# Fitting a Two-Helix Minibinder to a Phosphohistidine Phosphatase

Our target is a phosphohistidine phosphatase from Paraglaciecola. The site we care about is a patch of prolines and aromatic side chains, spread over helices and loops and bordered by charged residues.

Here is the target sequence: MRHGEAEAAQYDDSSRELTSFGREQARAAGQWLLERCEPSGIEMSLVSPFIRARQTLEAVGEELTVHSQTVSNDITPDGNIWLTHDYIDYLLEENRVKHSLLIVSHMPFVSYFLDEVTGQQHSLFFDTSSIVMVDYQPTTHSGTVLDIYHPS

And here is our starting minibinder, 66 residues long: MKNFTEKEKKKRRQDFATLLDAYLKVVEEYRNLPGGASEKERRRAKELAERMAKDLERMVEEGYTQ

In silico complex, binder last:
């Protein structure tokens, strides 16, 4: 998931906050997830330390339960795609995640990470609050695209 | 040809700025890789920088800086 629409910041990109519209985008994306996830909600989220990503996850969490979250410094715009892929496989191997993981991050990371985990060059542009749902196979360390949400 | 509103143009300029900033950070990390860094680490950092550079070029061609 890419974060919602954010204000421009003059001094620090990491402190840019969601606009009121950006919060509405994230709530709508949360409603879309509610229709597609198990009734219990999302087991775990990885969220970028950037304020706009944390605020996006907060707004999603108003619509469906996110049971745990971890801040990851590897999913910033310049984040490490390969370390993040290895970390997901670690979480699955250790049974820390069994059913659902939500990643809240930025362009270009989310687009490059989609291509990494699917083994295909989708080169998908994520709008603010866009979601790609992937059916991930721990045994092959890869997944396939199940569904895509773009905000209207 | 698509006409963008002033709000859309502002978002597109911000998207370009975010990728450019991310690119500059990746290039700096690549330049500062320690002498003990593996060939795999060097190749991955270079590959990421090259991919970002191509995407920046496409964004300029598509008018994201307008």
């Amino acid at each position: 998931m890419r974060h919602g629409e954010a204000e421009a910041a003059q001094y620090d990109d990491s402190s840019r906050e969601l606009t009121s519209f950006g919060r509405e985008q994230a709530r709508a994306a949360g409603q879309w997830l509610l229709e597609r996830c198990e009734p219990s909600g999302i087991e775990m989220s990885l969220v970028s330390p950037f304020i706009r990503a944390r605020q996006t996850l907060e707004a999603v969490g108003e619509e469906l339960t996110v049971h745990s979250q971890t801040v990851s410094n590897d999913i910033t715009p310049d984040g490490n795609i390969w370390l993040t892929h290895d970390y997901i496989d670690y979480l699955l191997e250790e049974n820390r995640v069994k059913h659902s993981l939500l990643i809240v991050s930025h362009m270009p990371f989310v687009s490059y990470f989609l291509d990494e985990v699917t083994g295909q060059q989708h080169s998908l542009f994520f709008d603010t609050s866009s979601i790609v749902m992937v059916d991930y196979q721990p045994t092959t360390h890869s997944g396939t695209v199940l569904d895509i949400y773009h905000p209207s | 040809m698509k006409n963008f509103t002033e709000k859309e143009k502002k978002k597109r300029r911000q998207d370009f700025a975010t990728l450019l900033d991310a690119y500059l950070k990746v290039v700096e990390e690549y330049r500062n890789l320690p002498g003990g860094a593996s060939e795999k680490e060097r190749r991955r950092a270079k590959e990421l920088a090259e991919r970002m550079a191509k995407d920046l070029e496409r964004m300029v061609e598509e008018g994201y800086t307008q």

All the structures here are computed, and every verdict on binding comes from a prediction, not a measurement.

Let's get our bearings. On the binder's first helix, Lys11 and Asp15 form salt bridges with target Glu5 and Arg2, respectively, and Leu19 rests on target Pro108. That helix then runs past the target loop carrying Pro77 and Asp78. The second helix covers target Trp82, Tyr112 and Asp115. Each candidate edits the best binder so far, which we'll call the baseline.

## The prolines and the aromatic patch

We begin with isoleucine in place of Ala22, glutamine in place of Glu29 and proline in place of Arg44. Predicted binding under these edits is impaired. The binder shifts: its Ile22 touches target Pro77, but positions 22, 25 and 26 stop packing against target Asp78, and position 44 lets go of target Trp82. Proline may disturb the second helix, though we can't separate the edits.

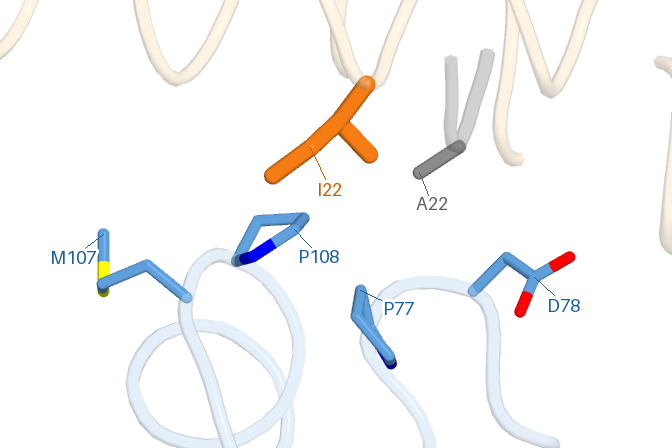
Isoleucine in place of Ala22 near target Pro77, Asp78 and Pro108, with the old side chain gray, the new one orange and target residues blue. In every panel, a dashed line is a polar contact in that particular model; a bond that most other predictions lack is treated as absent in the text.

Introducing aspartate in place of Leu19, with glutamine in place of Glu29, sharply decreases predicted affinity. The binder can no longer be placed reliably. Its Leu19 normally covers target Pro108, and a carboxylate against that nonpolar ring would probably shed water for little return.

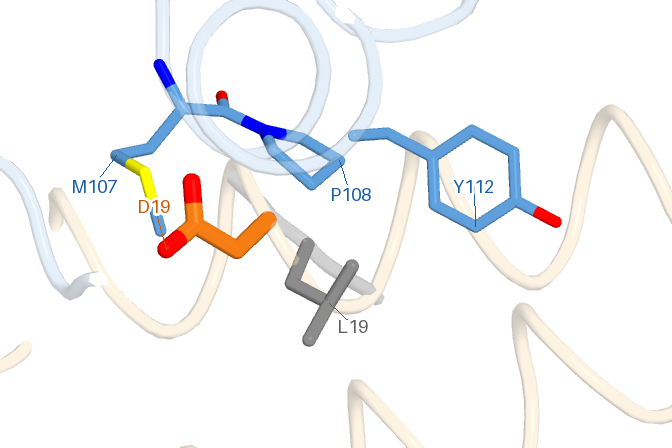
Aspartate in place of Leu19, beside target Met107, Pro108 and Tyr112.

Now consider threonine in place of Asp15, lysine in place of Leu48 and leucine in place of Arg51: modelled binding worsens greatly. No dependable arrangement emerges. Giving up the salt bridges to target Arg2 and Asp115 together may loosen both helices at once.

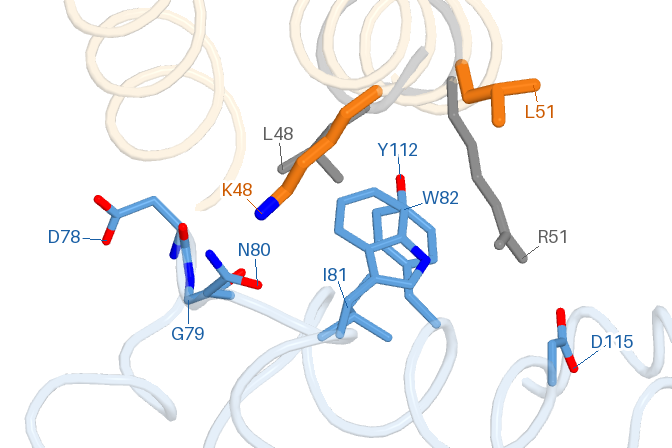
Lysine in place of Leu48 and leucine in place of Arg51, overlaid on the baseline pose near target Trp82, Tyr112 and Asp115.

What histidine in place of Ala22 and tryptophan in place of Leu48 do, basically, is reduce predicted binding severely. In the baseline, these positions fit against the target's Pro77 loop and its Trp82 and Tyr112. Two new rings could crowd that space, but without a trustworthy pose, that's only an inference.

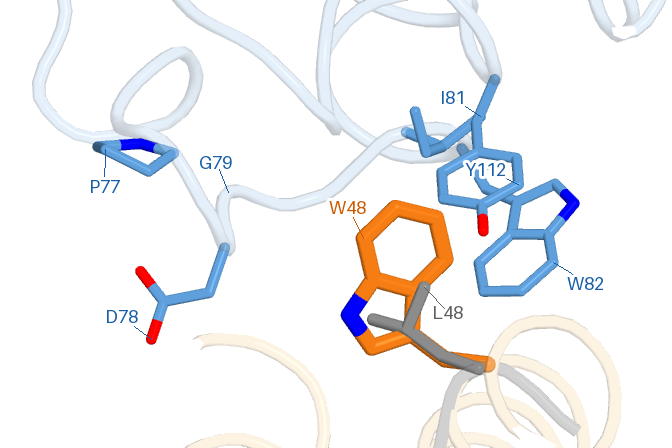
Tryptophan in place of Leu48, among target Asp78, Ile81, Trp82 and Tyr112.

Between the baseline and a candidate with arginine in place of Lys11 and asparagine in place of Lys25, neither is the clearly better predicted binder. Binder Asn25 still lies against target Asp78, though its neighbour Val26 slips away. The salt bridge to target Glu5 disappears, which suggests that it contributes little. We keep the starting design.

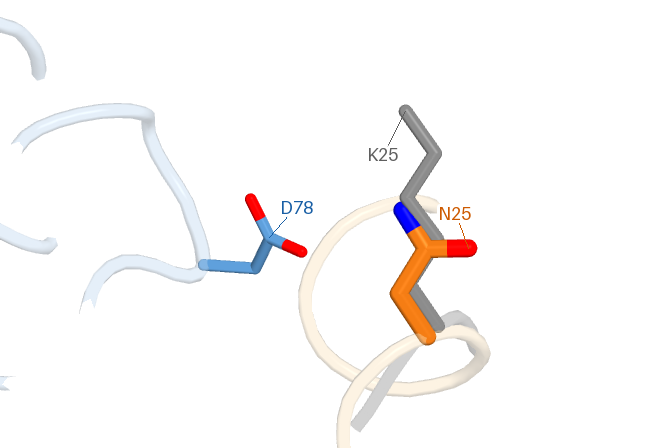
Asparagine in place of Lys25, next to target Asp78.

## Around target Tyr112 and Asp115

With lysine in place of Arg51 and arginine in place of Tyr64, computed binding is badly impaired, and the binder's position becomes uncertain. Lysine keeps the charge facing target Asp115, but lacks arginine's flat end, which may suit target Tyr112. Binder Tyr64, in a loop, only grazes target Phe125 in the baseline, yet we can't rule that edit out.

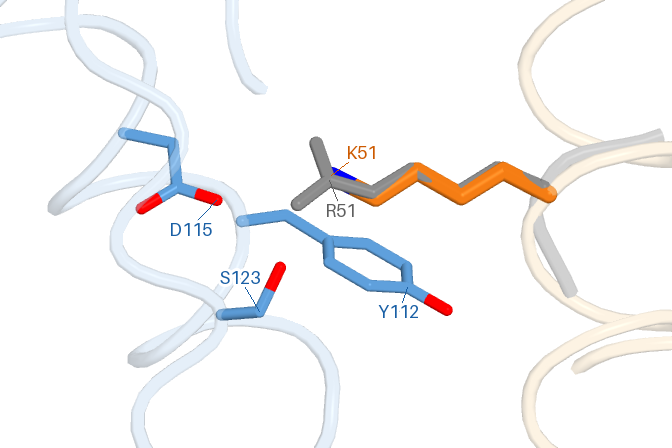
Lysine in place of Arg51, superimposed on the baseline pose with target Tyr112, Asp115 and Ser123.

Putting histidine in place of Glu29, methionine in place of Arg51 and tyrosine in place of Asp55 greatly lowers expected affinity. We get no convincing complex. The second helix gives up both its charge partner for target Asp115 and the carboxylate that hydrogen-bonds to target Tyr112, plausibly too much at once.

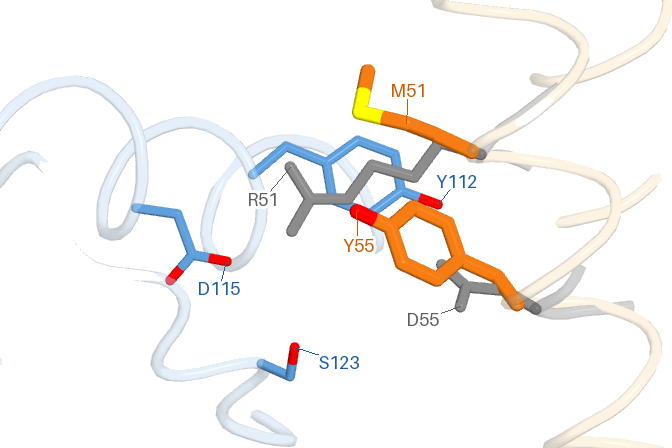
Tyrosine in place of Asp55 and methionine in place of Arg51, laid onto the baseline pose near target Tyr112 and Asp115.

## The charged rim and target Trp82

Next come aspartate in place of Thr18 and alanine in place of Glu41: predicted binding improves. Binder position 18 trades packing on target Pro77 for a salt bridge with target Arg16, and binder Asp15 gains contact with target Phe125. The new bridge seems to outweigh having the target's negative Asp13 nearby. Binder position 41 has no lasting contact either way, although alanine could help by favoring a helix. Both edits go into the baseline.

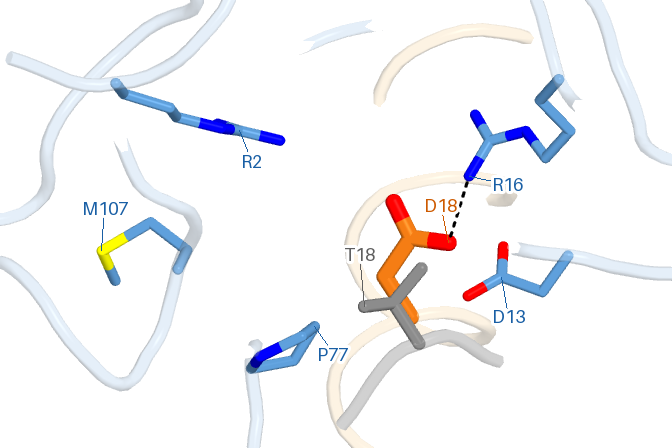
Aspartate in place of Thr18, with target Arg2, Asp13, Arg16 and Pro77.

What do glutamine in place of Glu29, methionine in place of Ala45 and valine in place of Ala49 do? They boost predicted binding. Where binder Glu29 sets one negative charge beside another, neutral Gln29 hydrogen-bonds to both the side chain and backbone of target Asp78. Binder Met45 reaches target Trp82, which alanine does not, while Val49 makes no regular contact. Binder Arg51 also picks up target Gln121 and Ser123, though some packing at positions 22 and 55 is lost.

Relieving repulsion and covering an aromatic ring both make chemical sense. But we've seen Gln29 in two losing candidates, so the credit goes to the combination. All three edits carry forward.

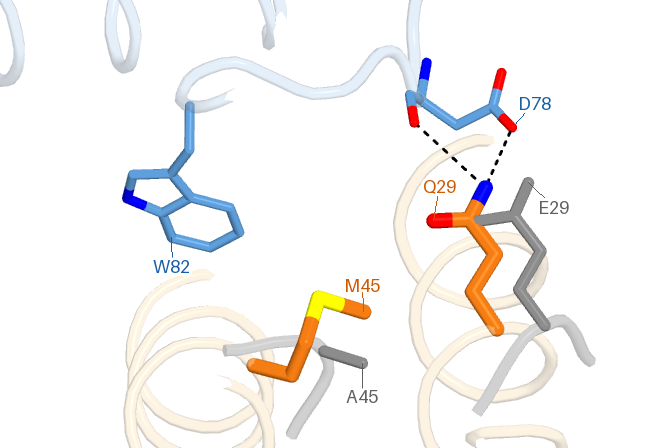
Glutamine in place of Glu29 and methionine in place of Ala45, beside target Asp78 and Trp82.

## Across both binder helices

Compare this baseline with a candidate carrying histidine in place of Lys7, isoleucine in place of Arg51 and leucine in place of Met52: the better predicted binder is the baseline. Binder His7 gains a hydrogen bond to target Glu5, and Leu52 adds target Pro108. But Ile51 keeps only target Tyr112, dropping Asp115, Gln121 and Ser123, and binder Met45 leaves target Trp82. The gains apparently don't cover the losses.

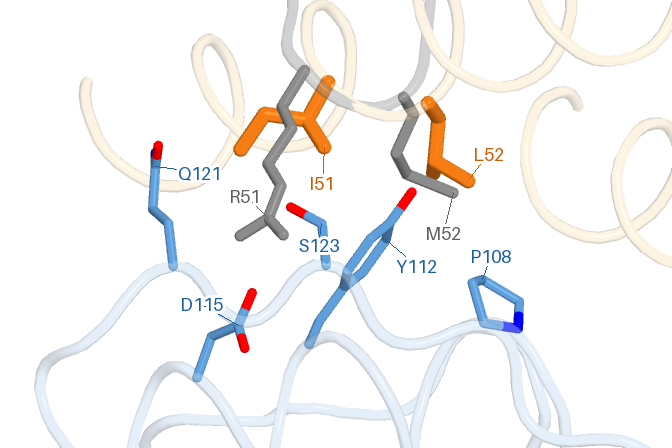
Isoleucine in place of Arg51 and leucine in place of Met52, near target Pro108, Tyr112 and Asp115.

Modelled binding with tryptophan in place of Gln14 and tyrosine in place of Arg44 is heavily impaired. The original flexible side chains lean on target Arg16 and Trp82, respectively. Rigid rings may fit less easily, but there's no reliable structure to tell us.

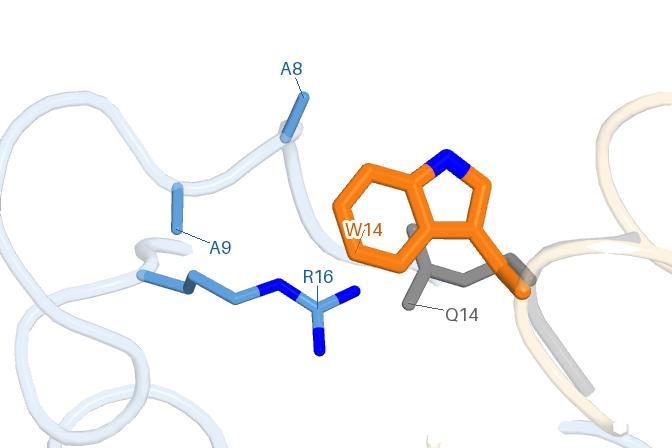
Tryptophan in place of Gln14, by target Ala8, Ala9 and Arg16.

Introducing arginine in place of Asp18, aspartate in place of Lys25 and methionine in place of Arg44 cuts predicted affinity steeply, leaving the pose unresolved. Think about the charge reversals: positive would now face target Arg16, and negative would face target Asp78. Repulsion is a reasonable explanation, and it leaves us unable to judge methionine against target Trp82.

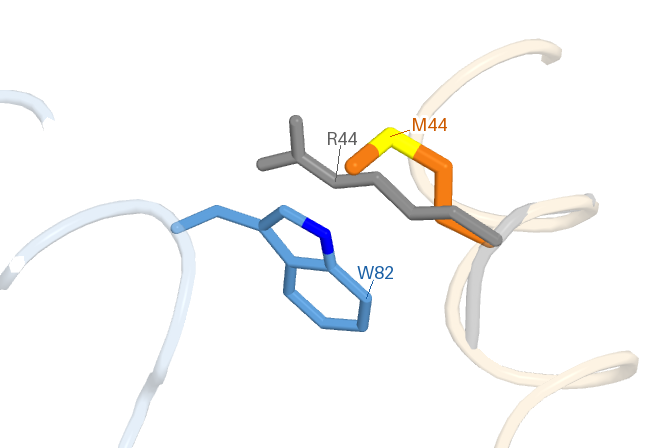
Methionine in place of Arg44, overlaid on the baseline pose beside target Trp82.

Now take phenylalanine in place of Ala22, lysine in place of Gln29 and tryptophan in place of Arg51: computed binding worsens drastically. No clear docking position remains. Binder Ala22 sits against target Pro77 and Pro108, where phenylalanine may not fit, and the other edits replace polar partners of target Asp78 and Asp115.

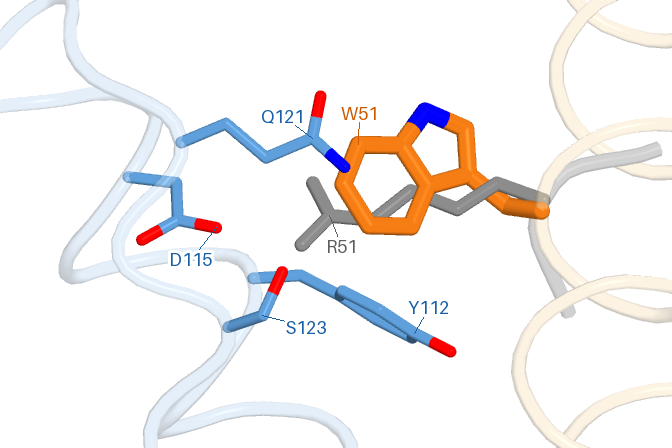
Tryptophan in place of Arg51, superimposed on the baseline pose with target Tyr112, Asp115, Gln121 and Ser123.

What threonine in place of Lys11, lysine in place of Leu48 and tyrosine in place of Arg51 do, basically, is leave predicted binding about where it is. Binder position 11 has no stable contact before or after. Tyr51 keeps target Tyr112 but loses the salt bridge, and binder Met45 comes off target Trp82. Meanwhile, binder Lys48 lies along that tryptophan and hydrogen-bonds to the backbone of target Asp78 and Gly79, perhaps compensating. So Arg51 can be replaced in the right company, and Lys48, which we met in a losing candidate, can be accommodated. The baseline stays.

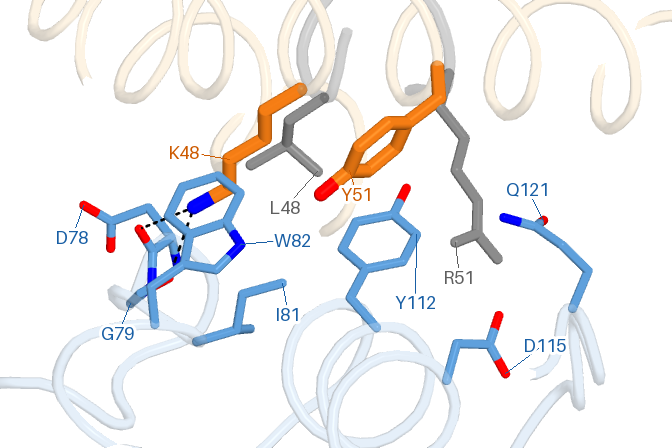
Tyrosine in place of Arg51 and lysine in place of Leu48, among target Asp78, Gly79, Trp82 and Tyr112.

Of the baseline and a candidate with arginine in place of Lys11, lysine in place of Arg51 and glutamate in place of Asp55, the baseline is predicted to bind far better. Every charge is conserved, yet the binder finds no settled placement. That suggests shape and reach matter around target Tyr112 and Asp115.

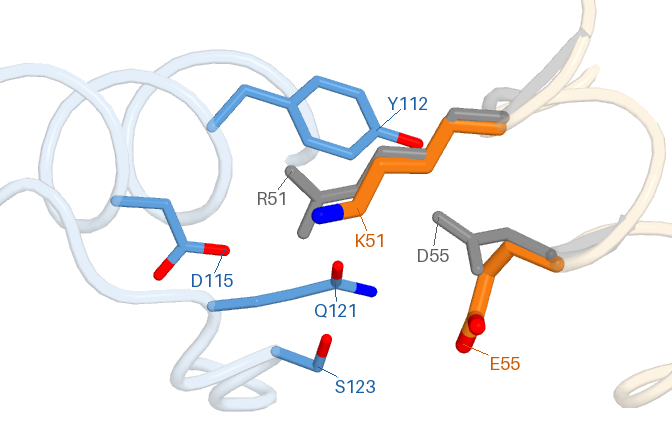
Lysine in place of Arg51 and glutamate in place of Asp55, laid onto the baseline pose near target Tyr112 and Asp115.

With glutamine in place of Asp18, leucine in place of Met45 and tryptophan in place of Arg51, expected binding is severely impaired. There's no credible pose to inspect, but neutral side chains cannot keep the salt bridges to target Arg16 and Asp115. Leucine might also reach target Trp82 less well than methionine.

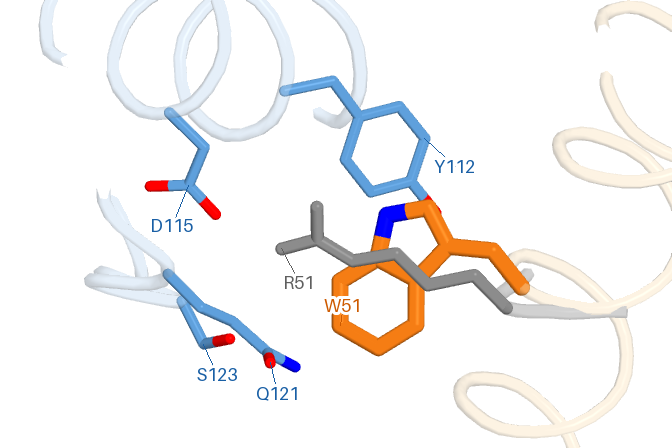
Tryptophan in place of Arg51, with target Tyr112, Asp115, Gln121 and Ser123.

## From target Arg2 to the Asp78 loop

Putting lysine in place of Asp15 and leucine in place of Arg44 strongly decreases predicted affinity, and the complex becomes ill-defined. Lysine would turn attraction to target Arg2 into repulsion. That's a likely cause, though the edit facing target Trp82 may contribute.

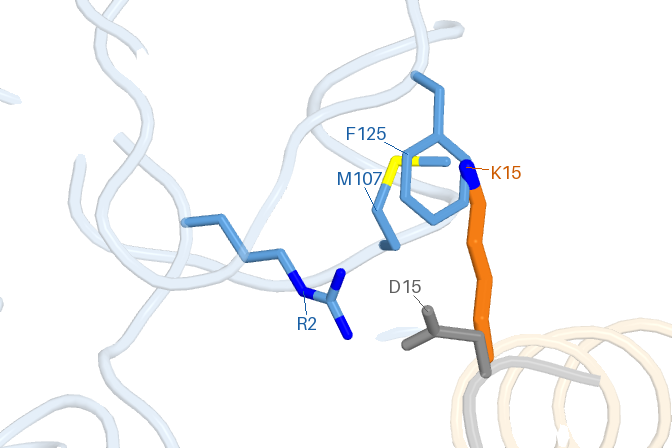
Lysine in place of Asp15, overlaid on the baseline pose by target Arg2, Met107 and Phe125.

Consider leucine in place of Ala22 and asparagine in place of Val26: modelled binding worsens. Yet binder Leu22 keeps both target prolines and adds target Asp78, which also gains a hydrogen bond from binder Asn26 and a salt bridge from binder Lys25. The contacts don't explain this result. One possibility is that asparagine, a poor helix former, costs more than it earns.

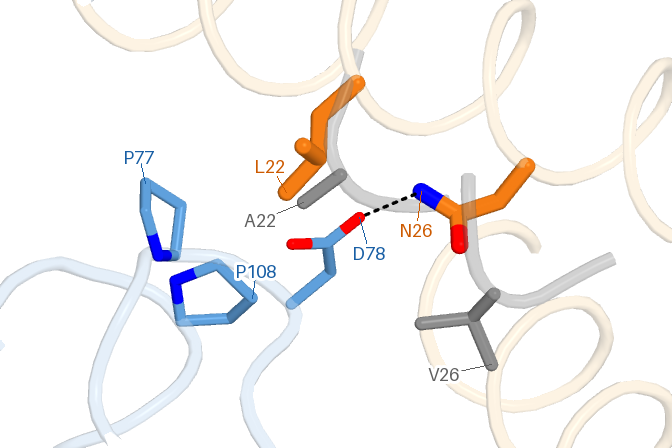
Leucine in place of Ala22 and asparagine in place of Val26, against target Pro77, Asp78 and Pro108.

## The whole interface

Our best design has aspartate in place of Thr18, glutamine in place of Glu29, alanine in place of Glu41, methionine in place of Ala45 and valine in place of Ala49. It is predicted to bind far better than the start, with a confidently modelled interface.

Here is its sequence: MKNFTEKEKKKRRQDFADLLDAYLKVVEQYRNLPGGASEKARRRMKELVERMAKDLERMVEEGYTQ

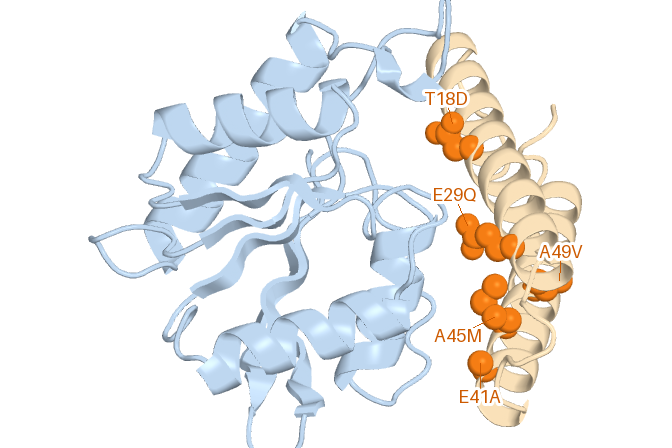
The final complex, with the target pale blue, the binder pale orange and side chains that differ from the start as orange spheres.

So what does this target want? On the binder's first helix, the predictions favor aspartates at 15 and 18, facing target Arg2 and Arg16. They favor nonpolar Leu19 and small Ala22 over the target's prolines, then Val26 and a neutral hydrogen-bonding Gln29 beside target Asp78.

On the second helix, they favor long side chains over the aromatic patch: binder Arg44, Met45 and Leu48 on target Trp82, and binder Met52 on target Tyr112. Binder Asp55 hydrogen-bonds to that tyrosine, while Arg51 both covers it and pairs with target Asp115.

The edits come in groups, so hold each rule loosely. Still, the predictions argue against reversing the first helix's paired charges, putting charge at 19 or bulk at 22, placing proline in the second helix, or replacing Arg51 without a compensating contact, even when the replacement keeps its charge.